# Nanobody swaps against a TonB C-terminal domain-containing protein

The target is a TonB C-terminal domain-containing protein from the Bacteroidota/Chlorobiota group.

Target sequence: MNKMKYLLVIISLLFTVQLSAQQKVLLDQVEDIERMAAQEFKVAMSEPEGSLYLFGQENNIEGIYTFKISIGEKNKVTSVFVIERKGGDIPMQNKVKDAIKDFKFDSFKVPKGKHYNIKYSFQF

Starting nanobody, numbered sequentially along the chain: QVKLQESGGGLVQPGESLTLSCAVSVRLDDLLVLGWYRQAPGKQREMVASIYVNGITFYLDSVKGRFTVSRDNTKNTVKLQMNSLKPEDTAIYYCNARGYPGDSREDYWGQGTQVTVSS

Predicted starting complex, target first:
Amino acid sequence: MNKMKYLLVIISLLFTVQLSAQQKVLLDQVEDIERMAAQEFKVAMSEPEGSLYLFGQENNIEGIYTFKISIGEKNKVTSVFVIERKGGDIPMQNKVKDAIKDFKFDSFKVPKGKHYNIKYSFQF
Amino acid sequence: QVKLQESGGGLVQPGESLTLSCAVSVRLDDLLVLGWYRQAPGKQREMVASIYVNGITFYLDSVKGRFTVSRDNTKNTVKLQMNSLKPEDTAIYYCNARGYPGDSREDYWGQGTQVTVSS
């Protein structure tokens, strides 16, 4: 009886893995890039399993951090510039900057040799 | 040349639902993003909902949870399901599409369909 339930769960998990391997969409307009990046940041900040949520819990991060974020080829953050900090402290800010600098986007890519600046506020 | 034709607009009471449909003259996968804009009298046109070729959707804050954008590749149609309609949703609704990078730089627009929610 329960063996059939496990098989169905395993099949469902395999389908989920296949769907997650979708091709990234190429974007060359900052409006599209900012929308997609903002959605990925929002998901990453979401409890209970978002990567930035977990980072914040592990490092006891407090505050609201607004950055100008440059995105370049290979879906990488190439620079993070602090626009504003409310709360927290400089050591926390440096940890947050490093975490954002290491962030990798899954839903989109940008043309080679191009950089795009977006703005986002992270509330911990 | 991409041609877009809206249908499904009309007059409804507050709290009712409407489904807008947009017939698209090319395969939906040939377009980067499809969606719906609206323009009320005296206001700027605003994005209501969009759907990218990878299935990711975005919504205007005031319609989240009430409106759903979807695409049907078999019928070459994009739909906007509008639930719990309010008088402030009254506007002309336009189907919109944009091509991939390297294609046409301009948006394609339908003629618009009127949605009126009585006050």

All structures and outcomes here come from computation, and none has been measured in an experiment.

## CDR3 and CDR2 along the target's loop and helix

What does P101N do in the binder's CDR3? It ranks lower than the starting design, which remains the parent, the best design so far. Proline rests on L26 and D28 in a target loop, whereas asparagine finds no lasting partner. Losing that packing probably explains the drop.

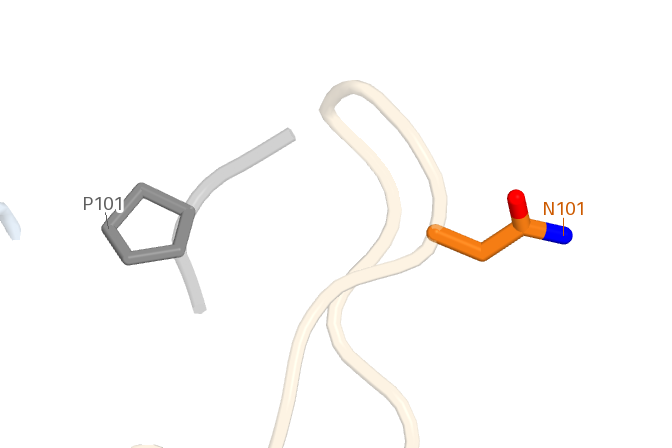
P101N, with the old binder laid onto the new pose, shows the old side chain in gray and the new in orange, while target residues, blue in other close-ups, are too distant to be drawn. Throughout, dashed lines are the polar contacts of just the one model drawn; some don't hold up in repeat predictions, and the text doesn't count them.

How does Y52R fare in CDR2? It is predicted to destabilize the complex greatly. The tyrosine hydrogen-bonds to D32 and packs against D32 and M36 on the target's helix. Arginine might seem a natural partner for aspartate, yet this variant cannot be placed reliably, suggesting that the site needs the ring's shape as well as a polar tip.

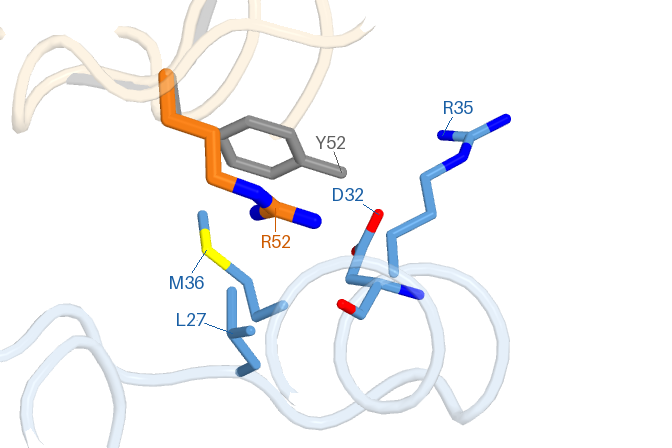
Y52R is laid onto the parent's pose beside target L27, D32, R35 and M36.

And V53I, one position along? The ranking is essentially unchanged, so the parent stays. Valine only grazes target V25, and the larger isoleucine settles against it, but the added nonpolar contact brings no clear benefit.

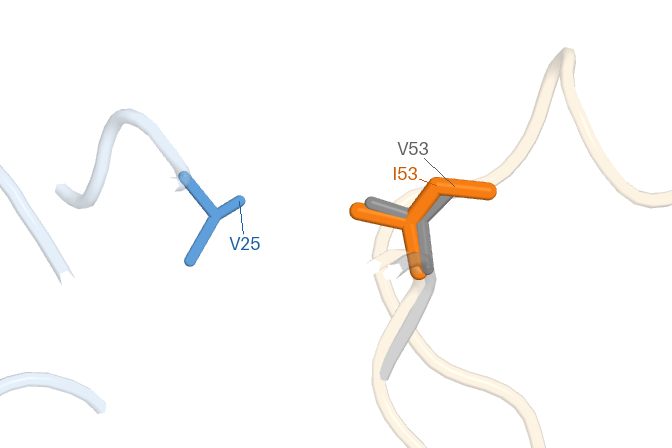
V53I is shown with target V25.

What follows from R98Q in CDR3? The variant is far inferior by the score. Arginine forms a salt bridge with target D32, which neutral glutamine cannot reproduce, and the prediction no longer settles on a trustworthy arrangement. The charge pair appears to anchor the binder.

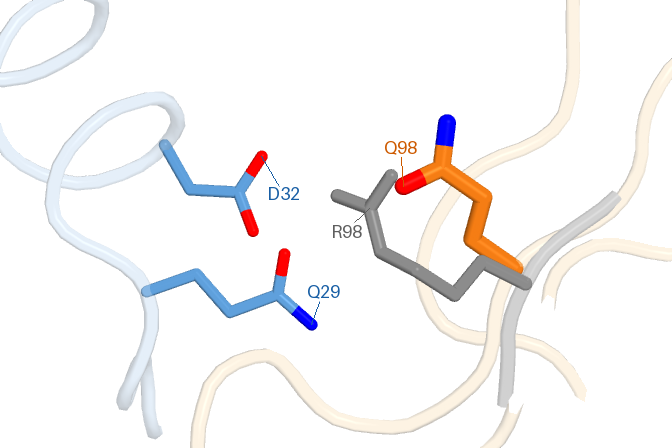
R98Q is overlaid on the parent's pose near target Q29 and D32.

## Where CDR1 meets the other loops

Suppose the binder takes L32V+Y52R+V53F: what then? It ranks far lower. In the parent, L32 of CDR1 lies against target V25 and L27, while binder Y52 holds the helix and V53 skims the loop. The variant's placement is too uncertain to reveal new contacts. Y52R is damaging alone and could account for this, so the other swaps cannot be judged.

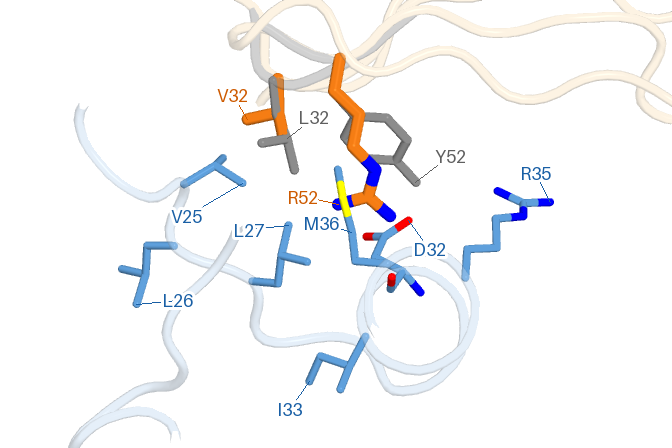
Y52R and L32V are laid onto the parent's pose, with target residues including V25, L27, D32 and M36.

What about L32V+N54E+R98Y? The set is predicted to destabilize the complex severely, and no dependable pose emerges. It shortens the binder's leucine, replaces an asparagine that hydrogen-bonds to the backbone of target S107, and removes the salt bridge to target D32. Given R98Q, the missing arginine is a likely cause, though this trial does not isolate it.

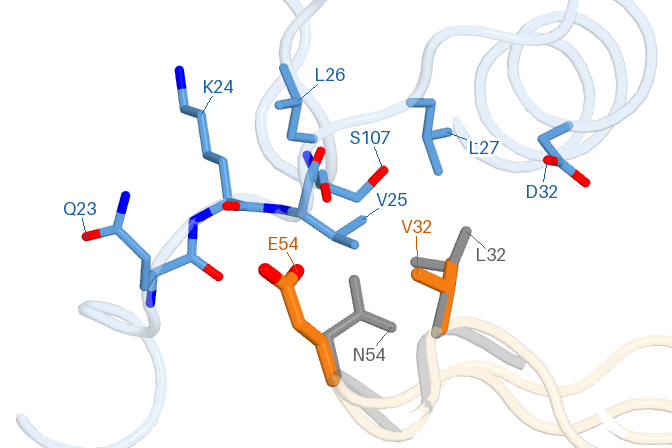
N54E and L32V are superposed on the parent's pose, with target residues including V25, L27 and S107.

## CDR2 at the helix, and CDR1 and CDR3 around the loop

How does the complex respond to I56W in CDR2? The swap is predicted to stabilize it, and this design becomes the parent. Isoleucine reaches only target M36, while tryptophan spreads across M36, Q39, E40 and S107. Binder Y52 also gains packing against target R35, although binder N54 loses its hydrogen bond to the S107 backbone. The broad ring seems to cover enough surface to repay that loss.

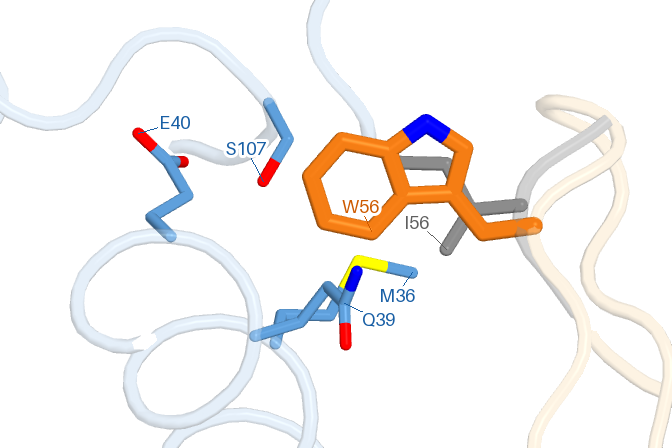
I56W is shown with target M36, Q39, E40 and S107.

Where does D30N, in CDR1, land? It ranks higher and is carried forward. The swap removes a negative charge from the binder, but neither side chain keeps a steady hold on the target, so the contacts do not explain the gain.

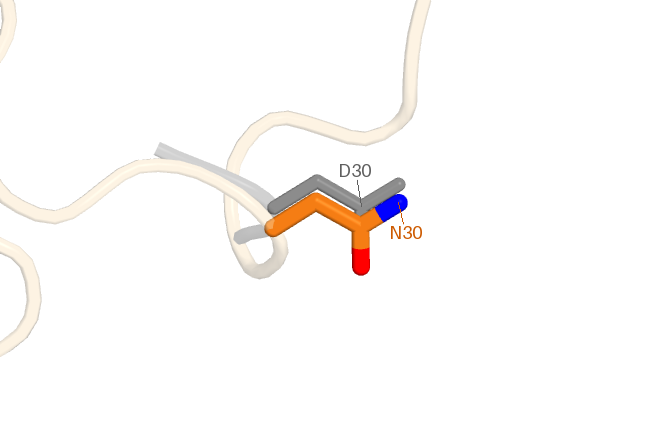
D30N is shown with no target residue near enough to draw.

What comes of L32I+Y100F+R105S? The combination is superior by the score, and all three swaps enter the parent. Binder I32 keeps the leucine's contact with target V25 but gives up L27. In CDR3, Y100 and R105 have no lasting contacts before the swaps. Afterward, F100 lies against target L26 and D28, while S105 hydrogen-bonds to target D28 and Q29 and also reaches D28 through its own backbone.

Meanwhile, binder P101 lets go of the target's loop. CDR3 appears to trade one grip for another, but no single swap can claim the credit.

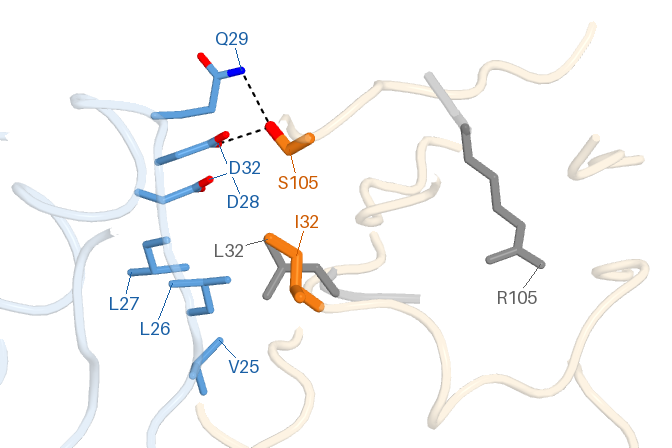
L32I and R105S are shown with target V25 through Q29 and D32.

Does I32P in CDR1 change the standing? Yes, it ranks lower. Isoleucine sits against target V25, whereas proline merely brushes V25, L26 and L27. In CDR3, F100 loses its packing on target D28, and S105 loses its backbone bond to D28 and its bond to Q29. Binder R98 also ends up near target R35, another positive charge. Proline's constrained backbone may shift how the whole binder sits.

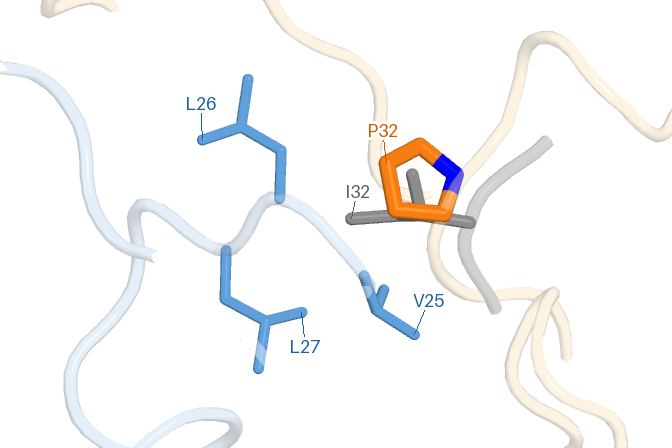
I32P is shown beside target V25, L26 and L27.

What would you expect from D103Y in CDR3? It proves inferior by the score. Aspartate makes only glancing contact with target D28, and tyrosine makes no steady contact at all. Removing an acid near another acid might sound helpful, and these contacts offer little explanation for the decline.

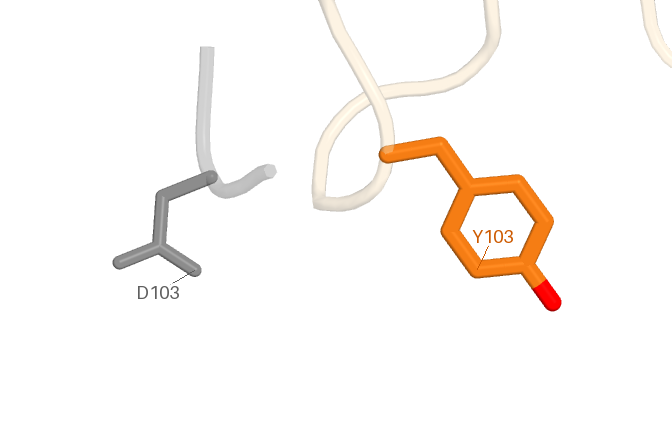
D103Y is shown with the old binder laid onto the new pose and no target residue within drawing range.

And S105F, in the same loop? A large destabilization of the complex is predicted. Phenylalanine leans on target L26 and D28 but forfeits serine's hydrogen bonds to D28 and Q29. Binder F100 loses target D28, while binder R98 leaves target Q29 and comes near the like-charged R35. A small polar residue apparently suits this spot much better than a bulky nonpolar ring.

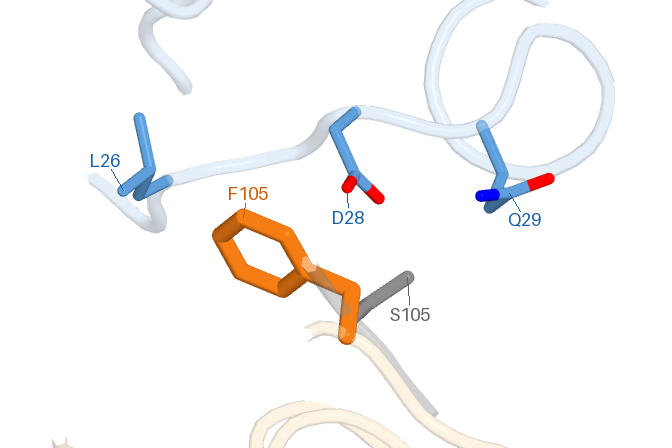
S105F is shown with target L26, D28 and Q29.

## The CDR2 face

How does the CDR2 combination S50G+Y52R+V53D compare with the parent? It ranks far lower, with no credible placement on the target. In the parent, S50 skims target R35, and V53 rests on target V25. Binder Y52 by now packs against target L27, D32, R35 and M36, with hydrogen bonds to D32 and R35. Its loss is again the leading suspect, though a flexible glycine or a charge beside V25 could add to the cost.

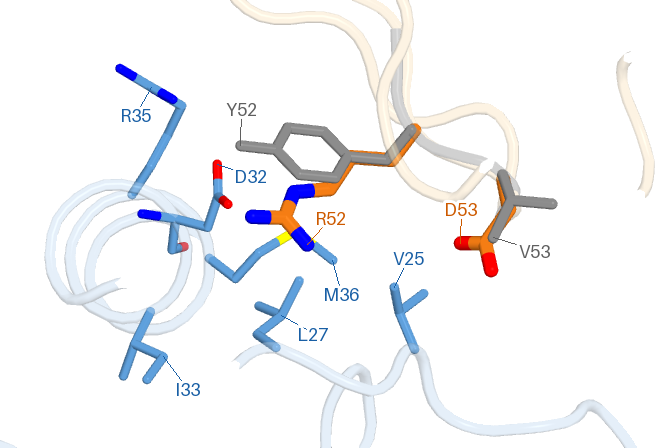
Y52R and V53D are laid onto the parent's pose, with target residues including V25, L27, D32, R35 and M36.

What difference does the added hydroxyl of F58Y make? The variant is far inferior by the score. The binder's phenylalanine spans target R35, M36 and Q39. Tyrosine gains a hydrogen bond to the R35 backbone but keeps only the R35 packing, and binder Y52 stops packing against that residue. The new bond seems a poor exchange for a ring seated across the helix.

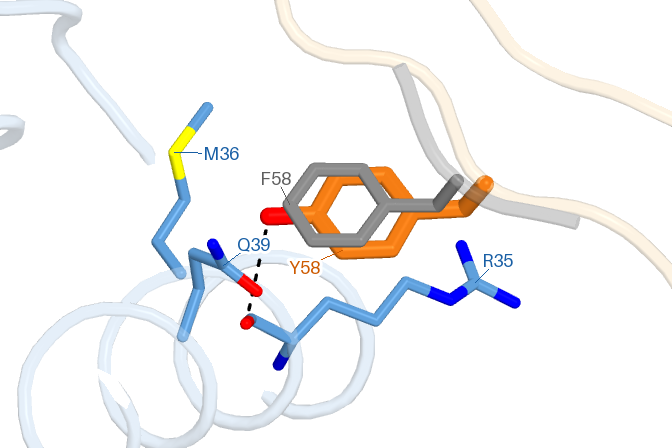
F58Y is shown with target R35, M36 and Q39.

Where does N54I+F58R+S105L rank? Far lower than the parent, and its pose is too uncertain to interpret. The swaps replace binder N54, now resting on target V25, along with the ring on the helix and the serine bonded to target D28 and Q29. Earlier trials make positions 58 and 105 plausible causes, but their shares cannot be separated.

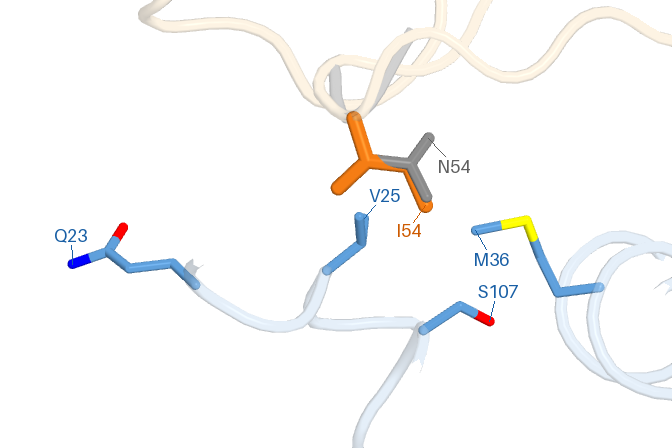
N54I is overlaid on the parent's pose near target Q23, V25, M36 and S107.

## The whole interface

The best design carries D30N+L32I+I56W+Y100F+R105S. It ranks far higher than the start, and its interface is predicted with confidence.

Final sequence: QVKLQESGGGLVQPGESLTLSCAVSVRLDNLIVLGWYRQAPGKQREMVASIYVNGWTFYLDSVKGRFTVSRDNTKNTVKLQMNSLKPEDTAIYYCNARGFPGDSSEDYWGQGTQVTVSS

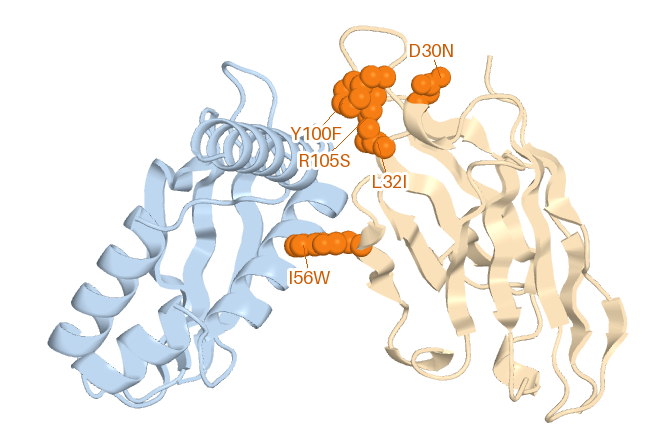
The final complex has the target in pale blue and the binder in pale orange, with side chains that differ from the start as orange spheres.

What, then, does this target want from a binder? Along its helix, the predictions favor aromatic side chains backed by a charge pair. Binder Y52 offers a ring and hydrogen bonds to target D32 and R35, binder W56 and F58 cover the surface around target M36 and Q39, and binder R98 pairs with target D32.

Along the target's loop, they favor a nonpolar side chain at binder position 32 against V25, and a small hydrogen-bonding residue at binder position 105 for D28 and Q29. Binder F100 covers target L26 and D28, though it is never tested alone. Asparagine is preferred to aspartate at binder position 30 for reasons the contacts leave open.

The predictions argue against arginine at binder position 52, loss of the arginine at 98, proline at 32, tyrosine at 58 or 103, and a bulky nonpolar residue at 105. Asparagine at 101 is also disfavored, at least in the starting design. As F58Y and S105F suggest, a new contact should be weighed against the contacts it displaces.